# Side-chain changes in a minibinder against a DUF3168 protein

The target was a DUF3168 domain-containing protein from Actinomycetes, possibly a single domain of it. Its binding site combined a helix, neighbouring strands and adjoining loops.

Target sequence: MSVQQAATALEDALRHVDGARVYRDPAGAVADPPALLVGPPRLTWEGICGGPTSATFVVYVMAAMDERAVSRLWELVPVVAAAIDEHVRDAVVTEANPGVFDAGGNNLPSYELTVEVAL

Starting minibinder, 75 residues: SVEDYLERAERVLRKRFSDEQTDSIMDEIYRTLERHPSDDEEKAEAIIIIGLQWGASEFVDPDDVEKLVKDLLAQ

Backbone model:
Amino acid sequence: MSVQQAATALEDALRHVDGARVYRDPAGAVADPPALLVGPPRLTWEGICGGPTSATFVVYVMAAMDERAVSRLWELVPVVAAAIDEHVRDAVVTEANPGVFDAGGNNLPSYELTVEVAL
Amino acid sequence: SVEDYLERAERVLRKRFSDEQTDSIMDEIYRTLERHPSDDEEKAEAIIIIGLQWGASEFVDPDDVEKLVKDLLAQ
Repeated sequence: MSVQQAATALEDALRHVDGARVYRDPAGAVADPPALLVGPPRLTWEGICGGPTSATFVVYVMAAMDERAVSRLWELVPVVAAAIDEHVRDAVVTEANPGVFDAGGNNLPSYELTVEVAL
Repeated sequence: SVEDYLERAERVLRKRFSDEQTDSIMDEIYRTLERHPSDDEEKAEAIIIIGLQWGASEFVDPDDVEKLVKDLLAQ
């Protein structure tokens, strides 16, 4: 599986999540929460020949900036993780960390899901 | 001002949390500001609110975090 195929598979999996839209651009995502975005991966090689053997993506889960953000994210994050697990066979969600998604000085409460994909 | 908003946040926190918990939540707010520096006062205030929510969520349920944010905004 190529890096591009892995990224596309994650995006396709995320489109199964009701109540949030998948974006490729950070500016679009921060304008329309709740939003999902697949970040660029970190690539790992297990030897001196061939292409990378794994990719570690960050999947951003963003909620509207209001008093209900924790509640909405705690509901949404498990749903996102389940969609990845169900639809991407070679992917594992290894952790989810709370944070702030920042695009051009626009800030949203977010979770960052670390997703390891075997290539 | 950002400093005035931080003082408001701490005051609201001390009403609901122990001194140790309040210090922990304020530390999260400061770390969040450090990771997302801004010279725009309104953006810095948004970052304080986000940091407060994540810090408080370590100790109370989301419904209580919602009430805390409402108290802060009402000041």

The binder's third helix laid Ile50 and Trp54 against a largely hydrophobic surface that included target Met65, Val70 and Val100. Its fourth helix faced target Glu67, Arg68 and Trp74. All structures and effects on binding described here are computed estimates, not measurements.

## Trial 1: K43R/K70Y

K43R/K70Y lowered predicted affinity relative to the start. Binder Arg43 added a hydrogen bond to the backbone of target Gly105, but Tyr70 hardly reached target Glu67, which lysine had contacted. Losing a positive charge beside that acid may have outweighed the new bond.

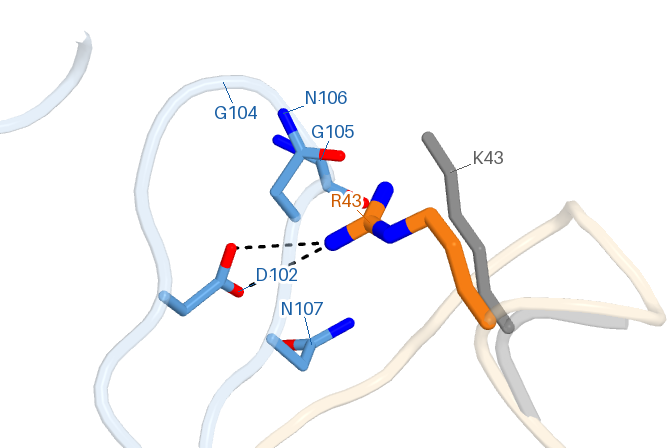
K43R, with the old side chain gray, the new one orange, and target residues including Gly105 and Asn107 blue. Only one of the repeated predictions is pictured each time, with dashes for its possible hydrogen bonds; a bond that most other predictions lack is treated as absent in the text.

## Trial 2: Q53W/W54Y

The predicted effect of Q53W/W54Y was strongly negative. Binder Gln53 and Trp54 had hydrogen-bonded to the target backbone at Asp66 and Gly99, respectively, and the indole had lain against target Val70, Leu73, Pro98 and Tyr111. The variant could not be placed reliably, so its contacts were unknown.

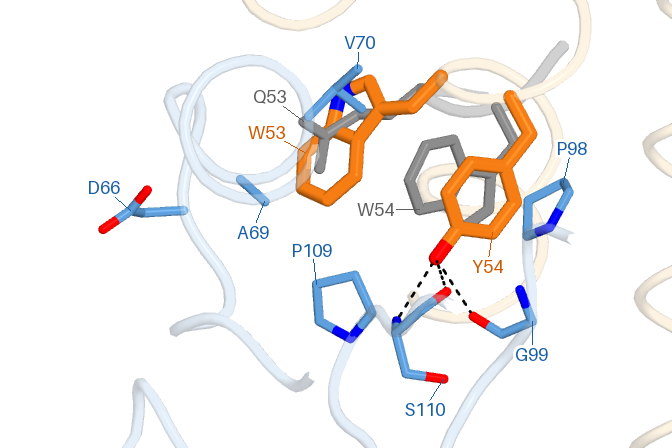
Q53W/W54Y near target Asp66, Val70, Pro98 and Gly99.

## Trial 3: Q53N/V69R

With Q53N/V69R, predicted affinity fell sharply. No dependable binding arrangement emerged. The shorter asparagine may have failed to reach target Asp66, or arginine may have fitted poorly where valine had met target Glu67.

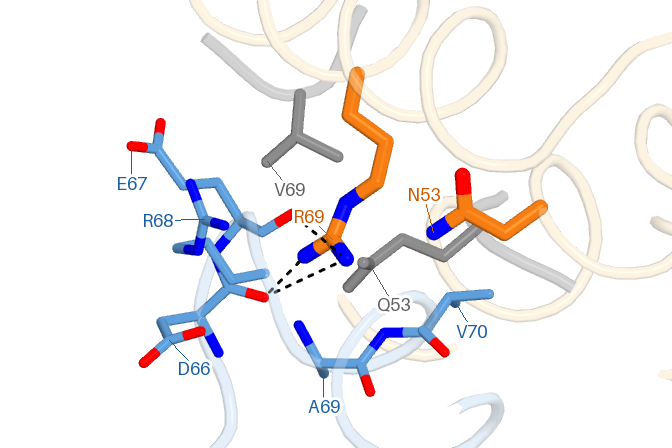
Q53N/V69R beside target Asp66 and Glu67.

## Trial 4: Q53H/P62W

Q53H/P62W had a large negative predicted effect. The binder's compact Pro62 had rested against target Val70, Ser71 and Trp74. Tryptophan might have crowded that spot, but Gln53 was also replaced, and the modelled complex was too uncertain to show a cause.

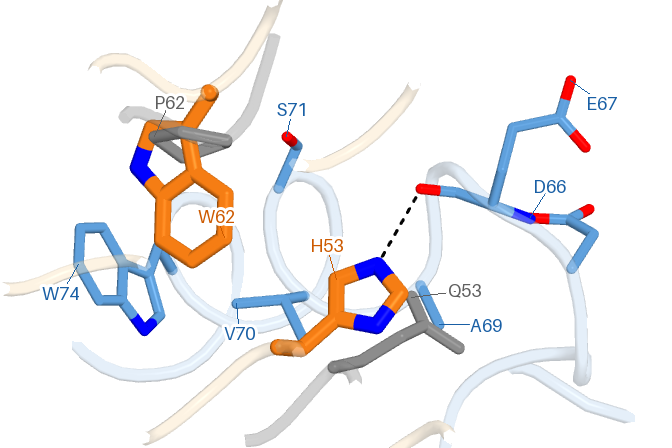
Q53H/P62W with target Asp66, Val70, Ser71 and Trp74.

## Trial 5: S57N/V69L

Predicted affinity fell steeply with S57N/V69L. Both changes enlarged binder residues that had touched the target, Ser57 at Trp74 and Val69 at Glu67. Crowding was plausible, although the variant's placement was unresolved. The start remained the best design so far.

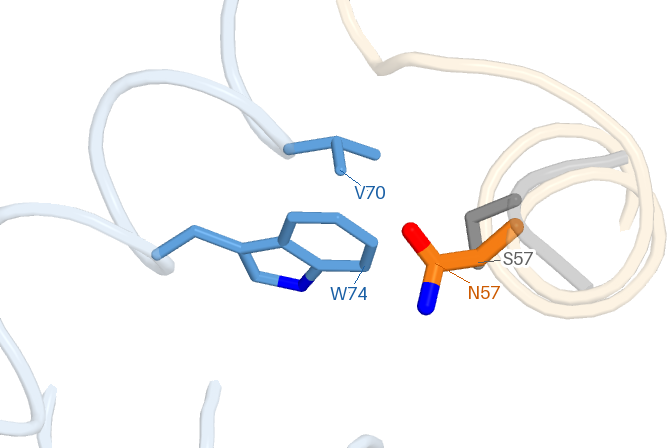
S57N, overlaid on the earlier design's pose, near target Val70 and Trp74.

## Trial 6: A46R/Q53M

A46R/Q53M raised predicted affinity and was carried forward. Where alanine had only grazed target Met65, binder Arg46 hydrogen-bonded to target Asn107 and the Gly105 backbone. Binder Met53 exchanged glutamine's backbone bond for nonpolar contact with target Met65, Ala69 and Val70, a patch suited to a flexible hydrophobic chain. Either change could have supplied the gain, which came although binder Ile47 and Ile50 drew away from target Asn107.

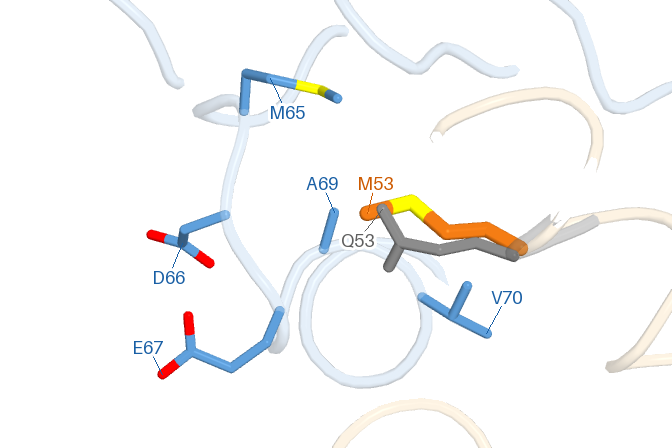
Q53M among target Met65, Asp66, Ala69 and Val70.

## Trial 7: T32N/V69K

Added to this design, T32N/V69K had a negative predicted effect. Binder Asn32 met target Val100 more closely than threonine had, and Lys69 traded contact with target Glu67 for a hydrogen bond to the Asp66 backbone. Among several shifts elsewhere, binder Arg46 switched its backbone bond from target Gly105 to Asn107, and Met53 lost target Ala69. These mixed gains and losses did not clearly explain the result.

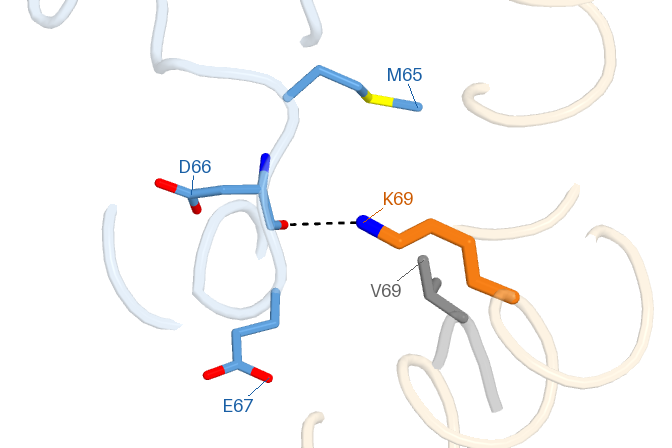
V69K beside target Met65, Asp66 and Glu67.

## Trial 8: I47V/L73K

Predicted affinity rose with I47V/L73K, and both changes were kept. Binder Val47 settled against target Asn107, which isoleucine had only brushed. Binder Lys73 formed a salt bridge with target Glu67, where leucine had made no steady contact. Together with renewed contact between binder Ile50 and target Asn107, these gains apparently offset the loss of the binder's Arg46 hydrogen bonds and a salt bridge from Lys43 to target Asp102.

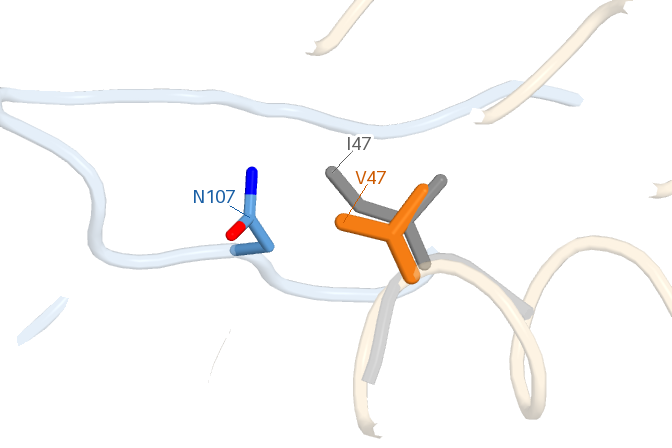
I47V next to target Asn107.

## Trial 9: I50L/W54L

I50L/W54L caused a large fall in predicted affinity. Binder Leu50 lost target Leu108, while Leu54 lost target Val70, Leu73 and Tyr111 and the hydrogen bond to Gly99. Leucine has neither the breadth of an indole nor its NH donor, so the centre of the interface was probably less well filled.

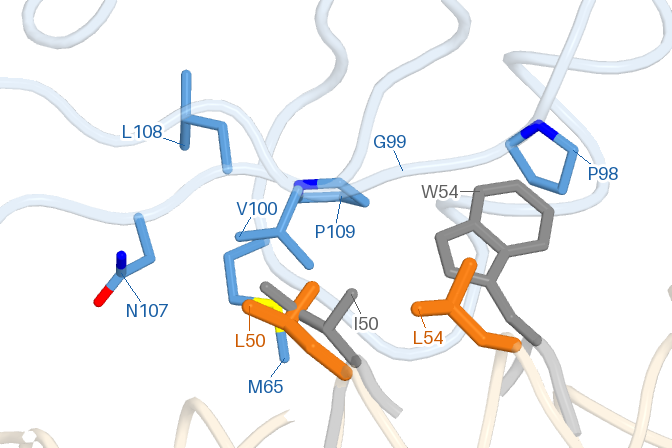
I50L/W54L with target Met65, Pro98, Gly99 and Leu108.

## Trial 10: K43R/A44S

K43R/A44S left predicted affinity essentially unchanged and was not kept. Binder Arg43 added a hydrogen bond to the target Gly105 backbone, while Ser44, like alanine, had no stable target partner. Binder Ser57 gained target Trp74 as Met53 lost target Met65, so the differences may have cancelled.

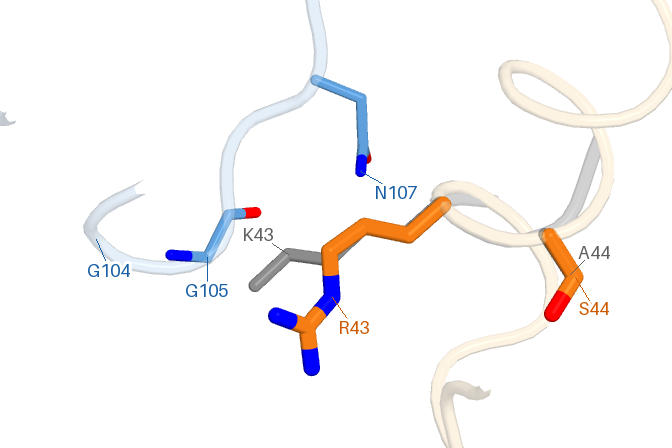
K43R/A44S near target Gly104, Gly105 and Asn107.

## Trial 11: K43R/L72Y

The predicted effect of K43R/L72Y was positive, making this the best design so far. Where lysine had simply touched target Gly105, binder Arg43 hydrogen-bonded to its backbone and to target Asn107. Binder Arg46 regained its Gly105 bond, and His36 reached target Asp102. Neither leucine nor tyrosine at binder position 72 made steady target contact, yet K43R had brought no gain in its other pairings, so Tyr72 may have helped indirectly.

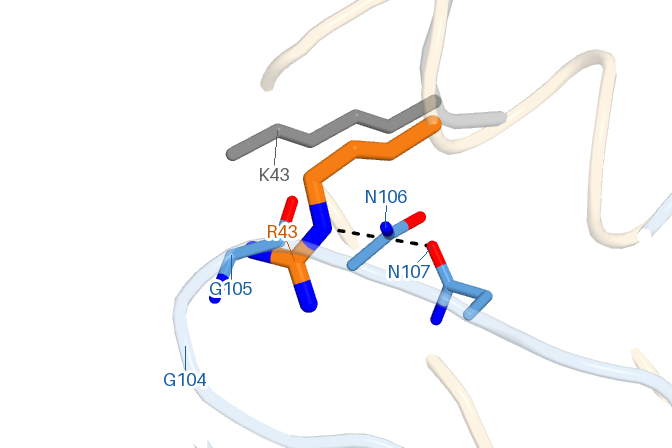
K43R with target Gly105, Asn106 and Asn107.

## Trial 12: H36M/R43P

Predicted affinity fell with H36M/R43P. Binder Met36 still touched target Val100 and Asp102 but lacked histidine's hydrogen bond to the latter. Binder Pro43 scarcely reached target Gly105 and Asn107, forfeiting arginine's bonds. The loss of these polar links probably accounted for the decline.

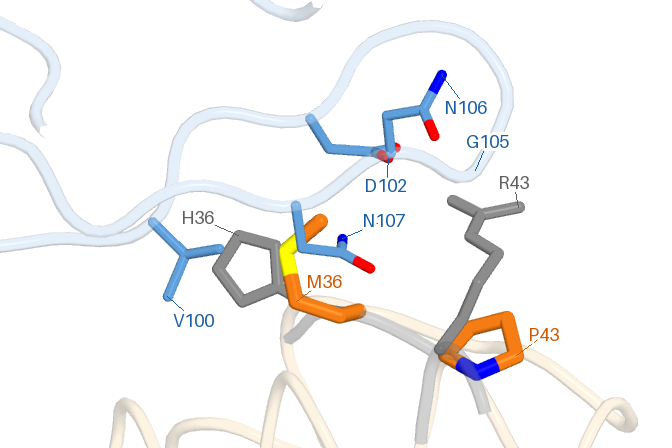
H36M/R43P near target Val100, Asp102, Gly105 and Asn107.

## Trial 13: I50L/P62R

For I50L/P62R, the predicted effect was strongly negative. Binder Leu50 lost target Asn107 and Leu108, and Arg62 retained target Ser71 and Trp74 but lost Val70. Altered branching at one position and a long, charged chain at the other may both have loosened the hydrophobic fit.

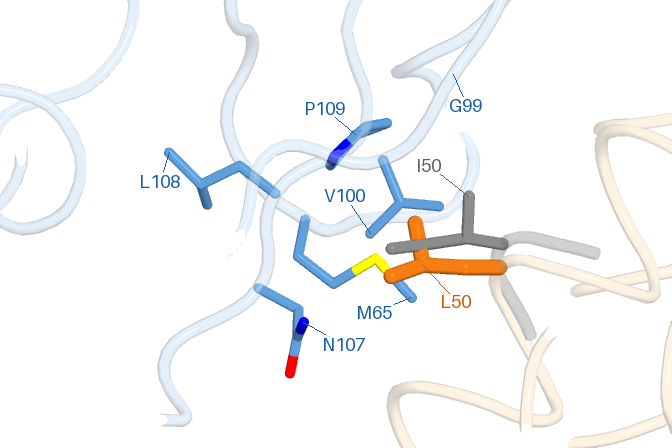
I50L among target Met65, Val100, Asn107 and Leu108.

## Trial 14: R46A/E66D

R46A/E66D lowered predicted affinity greatly. Binder Ala46 lost arginine's bond to target Gly105 and most of its contact with target Met65. At binder position 66, aspartate hydrogen-bonded to target Ser71 but lacked glutamate's salt bridge to target Arg68, suggesting that reach mattered as well as charge.

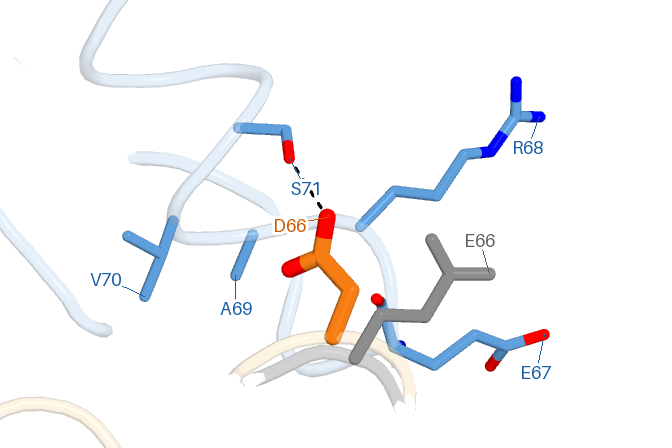
E66D beside target Glu67, Arg68 and Ser71.

## Trial 15: I50V/E66A

I50V/E66A had a negative predicted effect. The binder's smaller Val50 no longer reached target Asn107 or Leu108. Binder Ala66 removed a like-charge pairing with target Glu67 but also the salt bridge to Arg68. Any relief from repulsion was apparently too small to cover the losses.

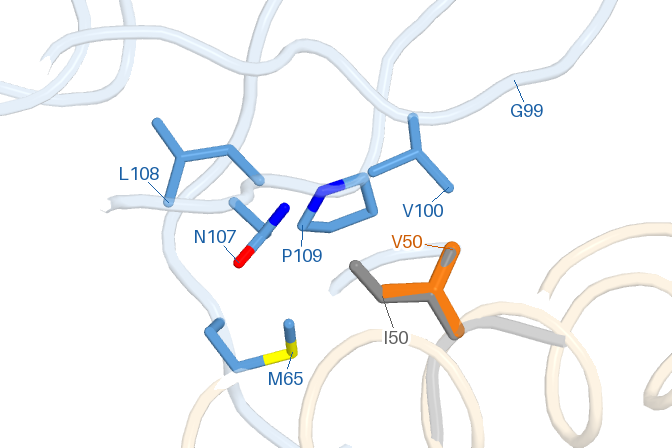
I50V with target Met65, Val100, Leu108 and Pro109.

## Trial 16: R46L/E66R

With R46L/E66R, predicted affinity fell substantially. Binder Leu46 retained contact with target Met65 but could not make arginine's bond to Gly105. Binder Arg66 put a positive charge beside target Arg68, presumably turning an attraction into a repulsion.

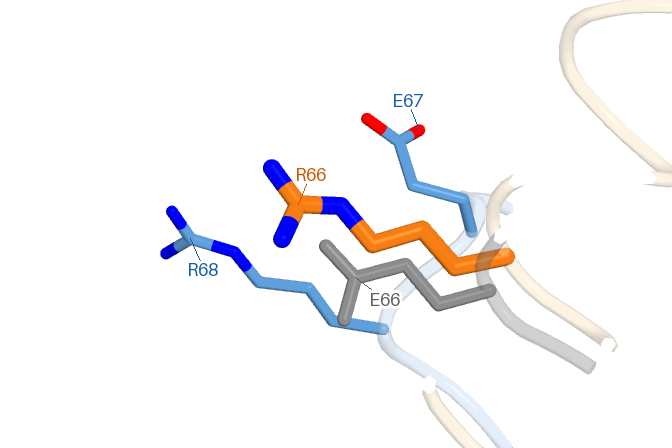
E66R next to target Glu67 and Arg68.

## Trial 17: I50L/E66N

I50L/E66N produced a steep fall in predicted affinity. Binder Leu50 again lost target Leu108. The neutral Asn66 hydrogen-bonded to target Ser71 but could not form a salt bridge with Arg68. Either loss could have contributed.

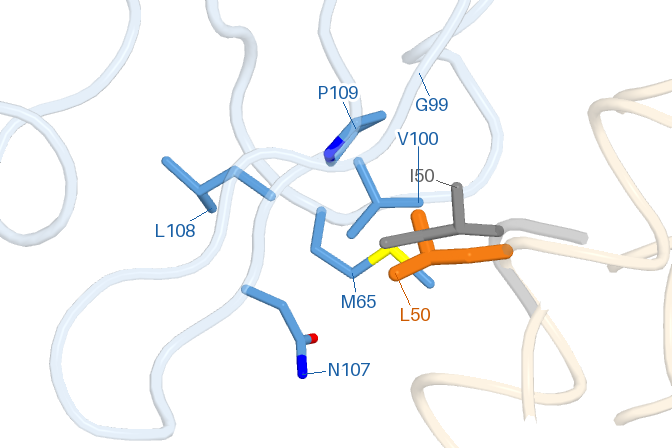
I50L near target Val100, Asn107, Leu108 and Pro109.

## The final design: K43R/A46R/I47V/Q53M/L72Y/L73K

The best design overall came from trial 11 and included the changes from trials 6 and 8. Its predicted affinity was far above that of the start, and its interface was modelled with confidence.

Final sequence: SVEDYLERAERVLRKRFSDEQTDSIMDEIYRTLERHPSDDEERAERVIIIGLMWGASEFVDPDDVEKLVKDYKAQ

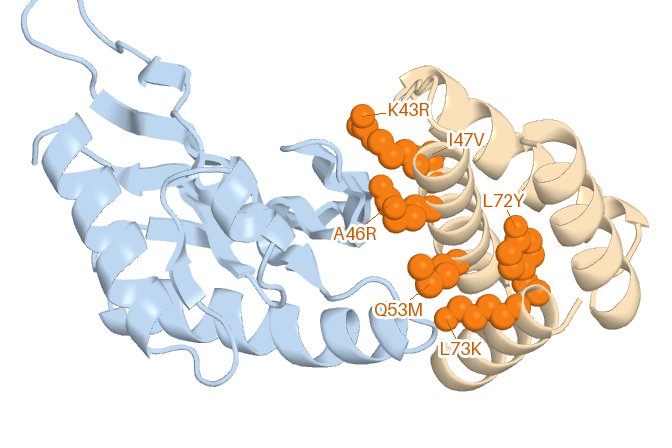
The final complex, with the target pale blue, the binder pale orange, and side chains that differ from the start as orange spheres.

## What this target wants from a binder

The predictions favored a hydrophobic centre on the binder's third helix. Ile50 reached target Leu108, flexible Met53 covered target Met65, Ala69 and Val70, and Trp54 combined a broad ring with a hydrogen bond to the target Gly99 backbone. Nearby, compact binder Pro62 fitted against the target helix.

Polar contacts were favored on both flanks. On one, binder His36, Arg43 and Arg46 offered hydrogen bonds to the target stretch from Asp102 to Asn107, with binder Val47 alongside. On the other, binder Glu66 paired with target Arg68, while binder Val69, Lys70 and Lys73 met target Glu67.

The predictions disfavored variants that replaced binder Ile50 or Trp54, even conservatively, enlarged Pro62 or Val69, removed the hydrogen-bonding side chains at 36, 43 or 46, or shortened, neutralized or reversed the charge of Glu66. Because every trial joined two changes, these preferences for individual positions remained inferences.